# Editing a minibinder against an EthD domain-containing protein

The target, an EthD domain-containing protein from Spirosomataceae: MDNFDKGVWNRLYYEGQHIAAELQPRLPGCRRRWAAIYKAGPTHPLSPWGEATYKYSVLAFELSEDLVDEYFSEEDKQNQVQIFAGSEADLIGILREQAIDPSLFTYPWKCDYPL

The starting binder, 65 residues long: GKLSPEELRRKYRREFRKAAKEILDIAHDKGLRELVYEIDKQYAEQEPTEEDVERIKKVLEELKQ

Predicted structure:
Amino acid sequence: MDNFDKGVWNRLYYEGQHIAAELQPRLPGCRRRWAAIYKAGPTHPLSPWGEATYKYSVLAFELSEDLVDEYFSEEDKQNQVQIFAGSEADLIGILREQAIDPSLFTYPWKCDYPL
Amino acid sequence: GKLSPEELRRKYRREFRKAAKEILDIAHDKGLRELVYEIDKQYAEQEPTEEDVERIKKVLEELKQ
């Protein structure tokens, strides 16, 4: 079922470190697009925000190709999507709905993830 | 010619991330987990300083030795 590379999944699930995939951009031109999956961390015992109400978040966006590995601002991100998942099953459903193949996920530096 | 502040920020980020990627590739393949952890935390830095760039380039040079 899960087509994540085992090491990549372990980075997210056991180590709590985000993973990323390069996608096809939605807009024409010299653009690149990524998705990243972040795991919600444990809440700090004294945190005023309380426990997280989600387990994972998926963030996807595009940048002009010439901004990759350079300084950019929030305004430079285009076609941004952020979706929250309460479980692994919800996460897989989100990826399916977004047409994102889990096997595309890798370590952020291996796909030039800009964040 | 002299670079503007924005041009310098772009240059520093580009150079920093290039060096960080090389370190991470080498360190990950060699199983150097502490180094991977340390550099991974820094990879997302949006505004590395000139000092940050020089420091990480030195780490890369030492790793290649």

We began at a site built largely from two stretches of the target. One presented the acidic D69 and E70 beside the aromatic Y71 and F72. The other ran from Y107 to L115 and included W109, K110 and D112. The target's R11 offered a further positive charge.

The binder's first helix met the acidic residues with R13, R14, R17 and K21, and reached target W109 with L24 and H28. Its second helix supplied D40 and Y43, and a loop supplied E47.

Every structure and every change in binding here was computed, and none was confirmed by measurement. Each candidate was compared with the parent sequence, meaning the best design up to that point.

## 1. E47V

The E47V form of the binder was predicted to grip the target about as tightly as before. The loop glutamate had rested against target Y71, whereas the shorter valine made no lasting contact. That touch seemed to be worth little, and the parent sequence stayed as it was.

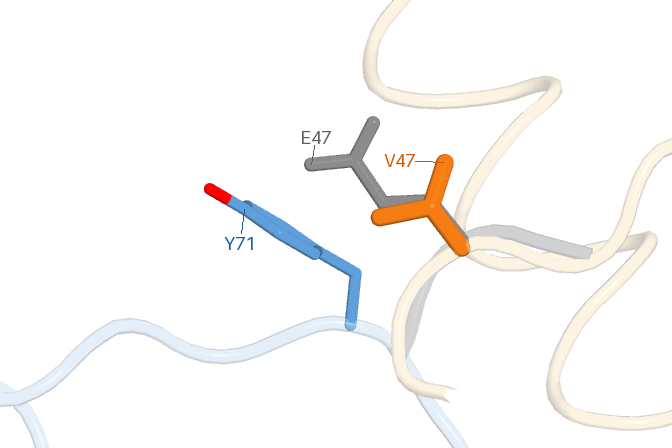
E47V beside target Y71, with the old side chain in gray, the new one in orange and the target's residues in blue. Each close-up shows one of several predicted models, with close polar atoms joined by dashes; the text counts only contacts that most of the models share.

## 2. L24I

The L24I variant lost a great deal of predicted affinity. Leucine, on the first helix, had lain against target W109; with isoleucine, the binder could not be placed reliably. The two are equally large, but isoleucine branches closer to the backbone, so shape probably mattered. We kept leucine.

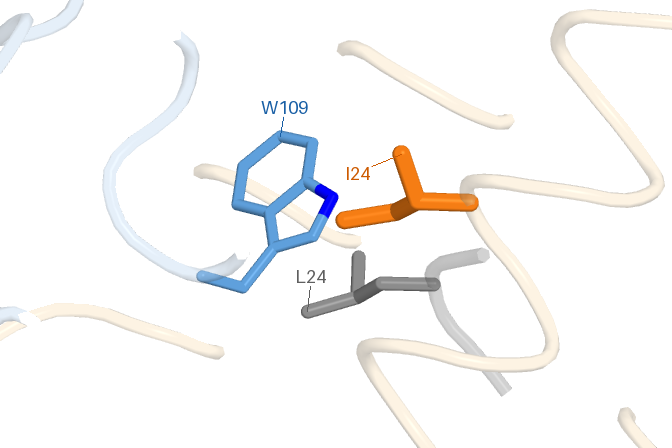
L24I next to target W109.

## 3. L24Y and D40Q

Set against the parent sequence, the candidate carrying L24Y and D40Q was predicted to bind far worse. No dependable complex emerged. Tyrosine may have been too bulky beside target W109, and glutamine lacked the charge behind D40's salt bridge to target R11. Either could have contributed, and neither was kept.

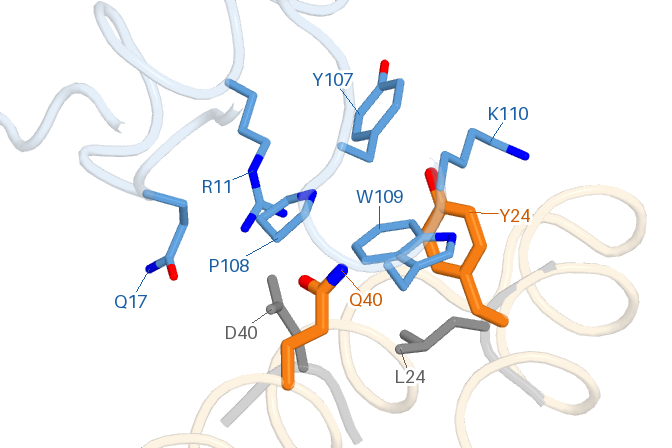
L24Y and D40Q, overlaid on the parent's pose, near target R11 and W109.

## 4. R17Q, D40H and Y43F

With R17Q, D40H and Y43F, modelled affinity fell steeply. The binder's position became uncertain. Its R17 had formed a salt bridge with target D69, touched P114 and hydrogen-bonded to the backbone of Y113. The edits removed that charge, the acid facing target R11, and the hydroxyl of a ring lying against target P108 and W109. We could not separate their effects, and all were dropped.

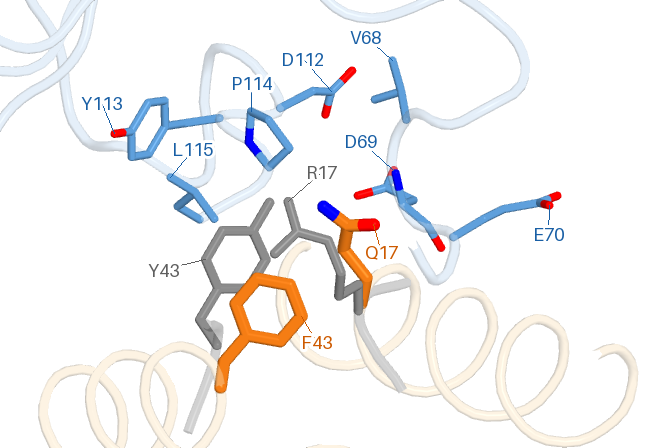
R17Q and Y43F, overlaid on the parent's pose, near target D69, Y113 and P114.

## 5. R17Y and D40F

The form with R17Y and D40F was expected to hold the target much less tightly. Again there was no trustworthy structure. Neutral rings had replaced the charged partners of target D69 and R11, which suggested that bulk could not stand in for at least one of those salt bridges. The parent sequence stood.

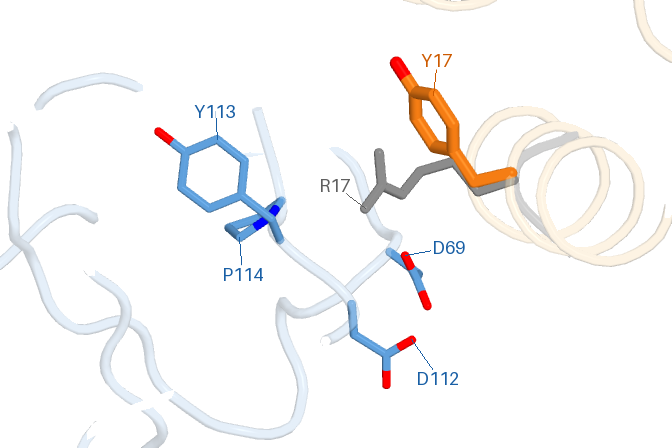
R17Y, overlaid on the parent's pose, with target D69, D112, Y113 and P114.

## 6. H28F

The H28F variant gained predicted affinity. Histidine, on the first helix, had touched target Y107 and W109. Phenylalanine kept both contacts and reached K110 as well. A larger, less polar ring plausibly suited those aromatic neighbours and the hydrocarbon stem of the lysine. This candidate became the parent sequence.

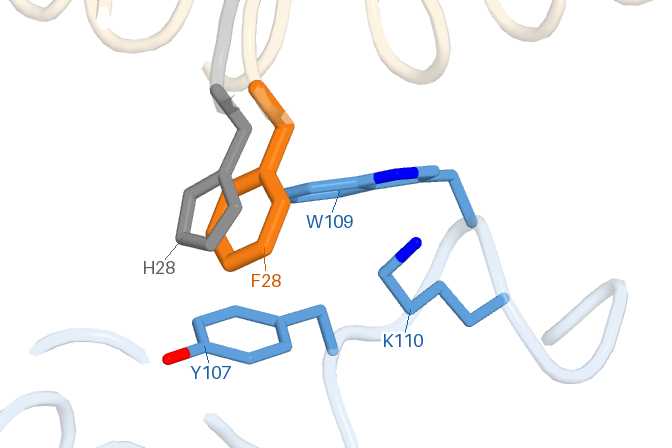
H28F among target Y107, W109 and K110.

## 7. R13Y

When R13Y was compared with the parent sequence, its computed binding was judged better. Arginine had hydrogen-bonded to the backbone of target E70 and P114. Tyrosine gave up those bonds and lay against E70 and Y71, while binder R14 lost its backbone bond to target D69. The new aromatic contact may have outweighed the losses. We carried R13Y forward.

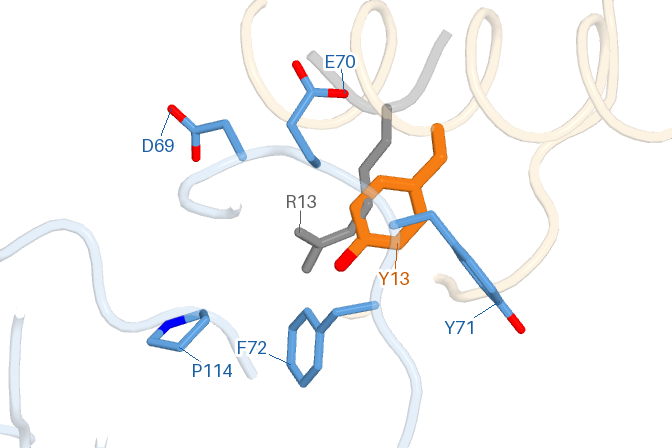
R13Y near target E70, Y71 and P114.

## 8. Y13R, F28M and D40E

Through Y13R, F28M and D40E together, predicted affinity dropped sharply. Arginine recovered its backbone bonds but lacked tyrosine's contact with target Y71, and methionine lost touch with target K110. Glutamate preserved the salt bridge to target R11 and added a contact with W109. Undoing the previous gains probably contributed, so the parent sequence remained.

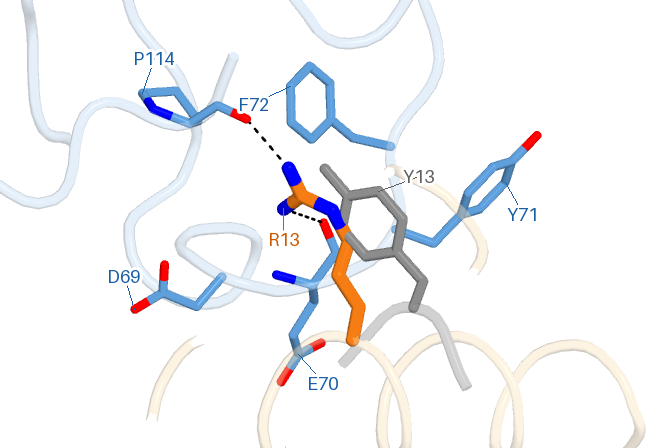
Y13R near target E70, Y71 and P114.

## 9. Y13W and Y43L

The form bearing Y13W and Y43L was modelled as gripping far less tightly. Tryptophan touched target Y71 but no longer E70, and leucine lost tyrosine's contact with target W109. Binder R17 also lost its salt bridge to target D69 and its bond to the Y113 backbone, so the disruption apparently spread beyond the edited positions. Both edits were set aside.

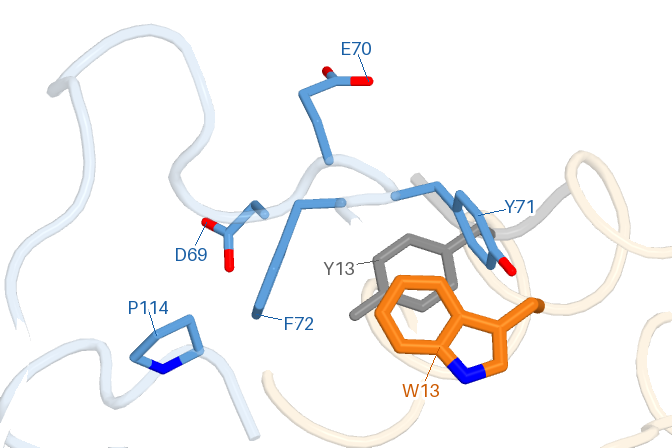
Y13W beside target E70 and Y71.

## 10. R10H, Y13R and A44G

The variant combining R10H, Y13R and A44G gained affinity in the prediction. On the first helix, histidine traded R10's bond to the target Y71 backbone for a hydrogen bond to E70, while staying against Y71. R13 regained its backbone bonds to target E70 and P114 and also touched Y71. In the loop, glycine, like alanine, only grazed target L115, but binder Q46 now met target Y71 and F72.

Perhaps glycine let the loop settle closer, though no edit was isolated. All three entered the parent sequence. The value of arginine at position 13 seemed to depend on its neighbours.

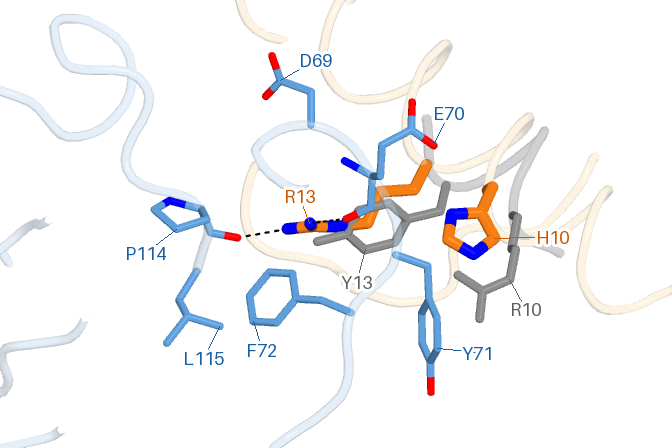
R10H and Y13R with target E70, Y71 and P114.

## 11. F28L

Weighed against the parent sequence, F28L was predicted to bind worse. Leucine retained target Y107 but lost W109 and K110, and new contacts elsewhere with target L115 did not compensate. Being hydrophobic was apparently not enough without the broad face of a ring. Phenylalanine stayed.

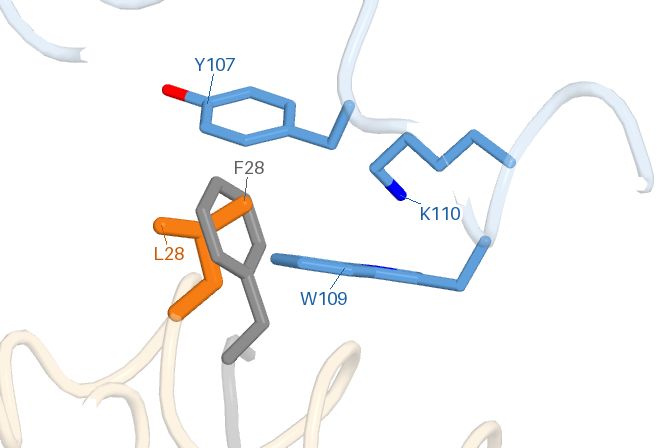
F28L among target Y107, W109 and K110.

## 12. L24A

With L24A, computed affinity fell a long way. Alanine still touched target W109, but the binder shifted on the target. A methyl group probably could not fill the space that leucine had occupied, so retaining a contact did not mean retaining the fit. The edit was discarded.

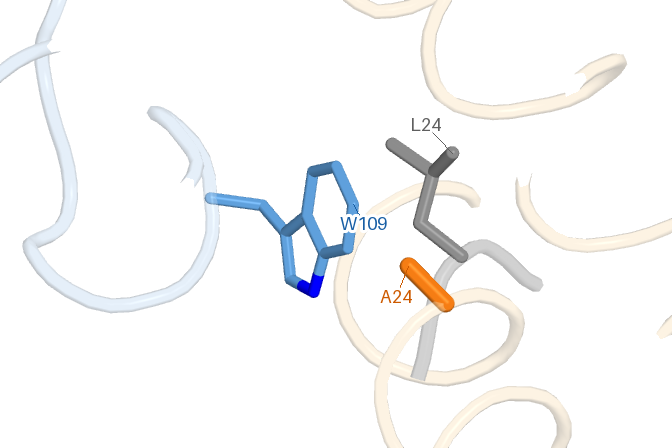
L24A next to target W109.

## 13. Y43W and Q46M

The form with Y43W and Q46M was predicted to grip more tightly. On the second helix, tryptophan kept tyrosine's contacts with target P108 and W109, reached D112 and hydrogen-bonded to the Y113 backbone. Methionine, in the loop, met target Y71 and F72 as glutamine had, but with a less polar chain. Binder R17 gained a bond to the backbone of target D112.

Tryptophan's broad ring and NH donor seemed well matched to this patch, but the credit belonged to the pair. Both joined the parent sequence.

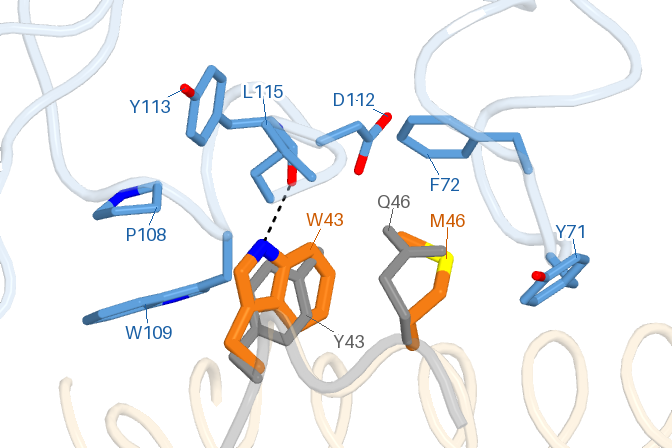
Y43W and Q46M with target Y71, F72, P108, W109, D112 and Y113.

## 14. R13L

The R13L variant suffered a large loss of predicted affinity. Leucine touched target E70 and Y71, but its side chain could not hydrogen-bond to the target backbone. Binder R14 and R17 lost backbone bonds too. Tyrosine had once done well here without arginine's bonds, so leucine perhaps offered neither those bonds nor an aromatic ring to make up for them. We kept arginine.

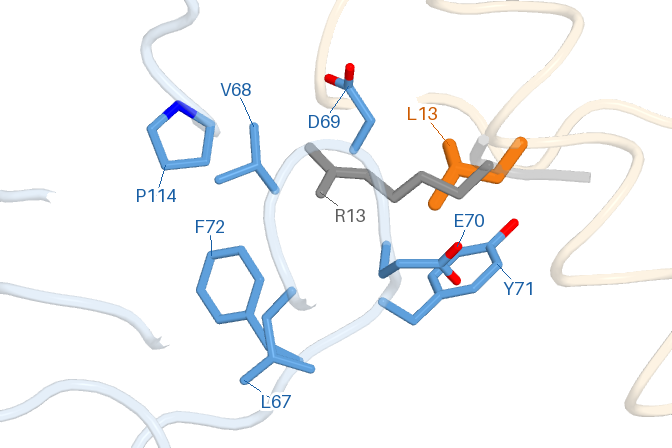
R13L near target D69, E70, Y71 and P114.

## 15. F28M and D40E

The candidate pairing F28M with D40E was judged worse than the parent sequence in computed binding. Methionine kept target Y107 and W109 but lost K110. Glutamate, like aspartate, formed a salt bridge with target R11 and touched W109. The missing ring was a plausible cause, given F28L, although a cost from the longer acid could not be excluded. Neither edit was retained.

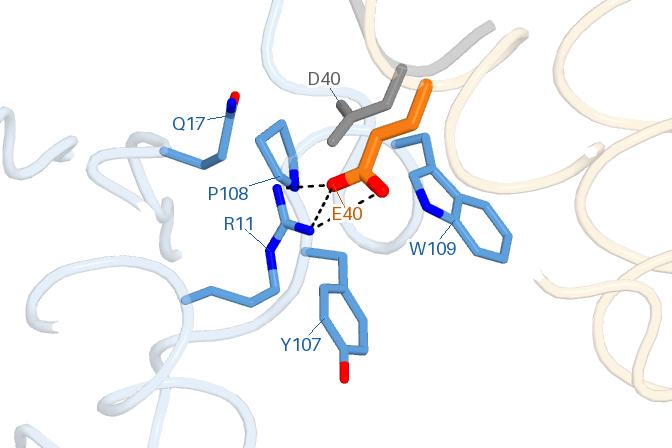
D40E near target R11 and W109.

## 16. R13S, K21E and G44D

Once R13S, K21E and G44D were introduced, expected affinity fell heavily. The complex could not be modelled with any certainty. Serine was probably too short for arginine's backbone bonds, and K21E put an acid where lysine had paired with target D112. G44D added another acid near target L115. Repulsion from this acidic site may have contributed, and the parent sequence was unchanged.

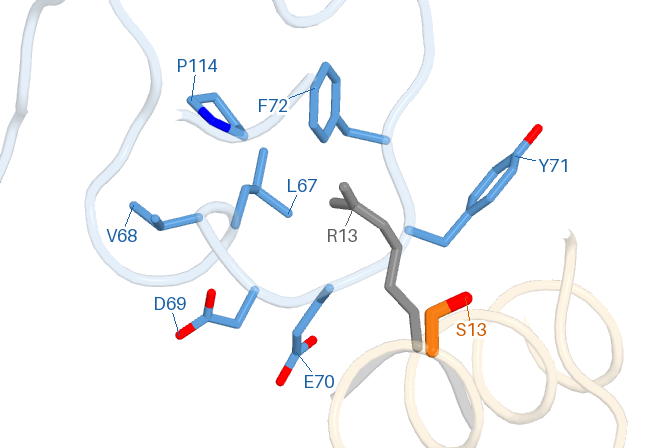
R13S, overlaid on the parent's pose, near target D69, E70 and P114.

## 17. A19L, W43Y and M46N

The form carrying A19L, W43Y and M46N was predicted to hold on less tightly. Binder position 19 made no regular contact with either side chain. Tyrosine kept only target W109, losing P108, D112 and the Y113 backbone bond. Asparagine touched target Y71 and hydrogen-bonded to the F72 backbone, but no longer nestled against F72. The reduced packing probably outweighed that new bond, and we left these edits behind.

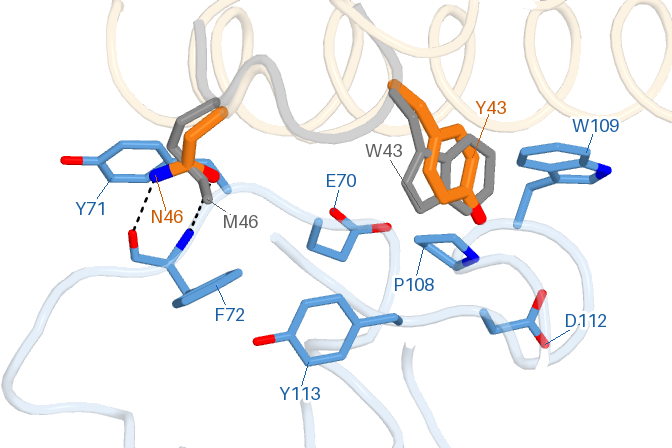
W43Y and M46N with target Y71, F72, W109 and Y113.

## 18. W43K and M46F

The variant with W43K and M46F lost much of its modelled affinity. Lysine merely brushed target Y113 and L115, abandoning the P108 and W109 surface. Phenylalanine found no lasting contact where methionine had met target Y71 and F72. An aromatic neighbourhood thus did not guarantee a place for another ring. The parent sequence was retained.

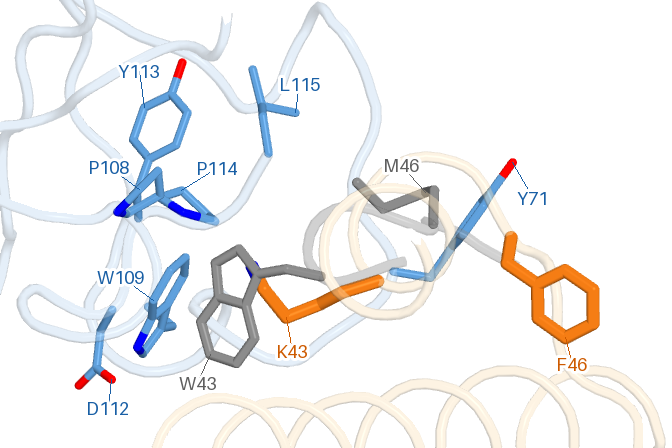
W43K and M46F near target Y71, W109, Y113 and L115.

## 19. L24M

Compared with the parent sequence, L24M was predicted to bind far worse. Leucine's contact with target W109 gave way to a complex too uncertain to interpret. Methionine is similarly hydrophobic but unbranched and more flexible, so this again suggested a need for leucine's particular shape. L24 stayed.

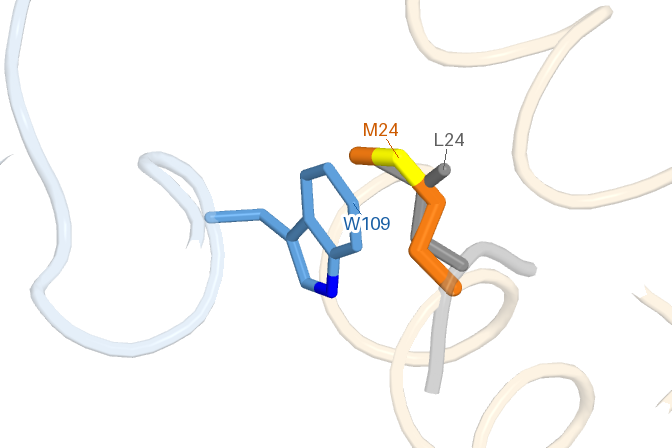
L24M next to target W109.

## The best design

The best design was candidate 13: GKLSPEELRHKYRREFRKAAKEILDIAFDKGLRELVYEIDKQWGEMEPTEEDVERIKKVLEELKQ

It differed from the start by R10H, H28F, Y43W, A44G and Q46M, with position 13 back at arginine. Its predicted binding was far better than the starting binder's, and its interface was modelled with confidence.

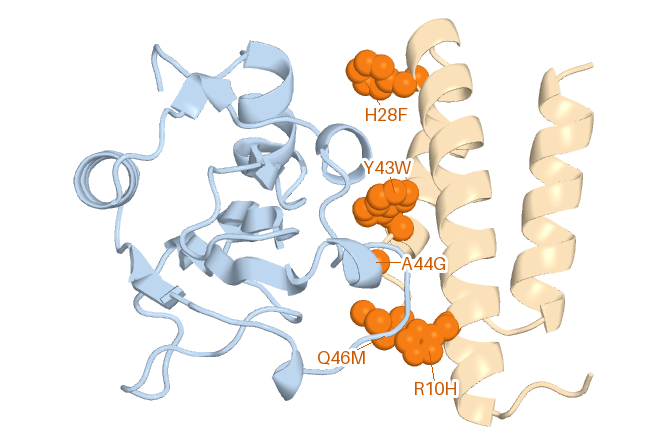
The final complex, with the target in pale blue, the binder in pale orange and the side chains that differ from the start as orange spheres.

## What this target wanted from a binder

The predictions favored close, mostly hydrophobic packing around target W109. Binder position 24 needed leucine, since every replacement tried was predicted to bind far worse. Position 28 did best with phenylalanine, spanning target Y107, W109 and K110. The best design placed tryptophan at 43, covering P108 and W109 and bonding to the Y113 backbone.

Along the target's acidic stretches, the predictions favored long, positive side chains: binder R14 for E70, R17 for D69 and K21 for D112, with R13 bonding to the backbone. Tyrosine also served at 13 in an earlier setting. Binder D40 complemented target R11. The evidence for 17, 21 and 40 came only from combined edits, and R14 was never varied.

Around target Y71 and F72, the favored arrangement had binder H10 and M46, with G44 in the loop, each adopted alongside other edits. Position 47 tolerated valine.

The predictions argued against reshaping L24, giving up the rings at 28 and 43, putting leucine at 13, or stripping charges from the salt bridges. Overall they favored matched charges and hydrophobic side chains of the particular shape each spot could accommodate.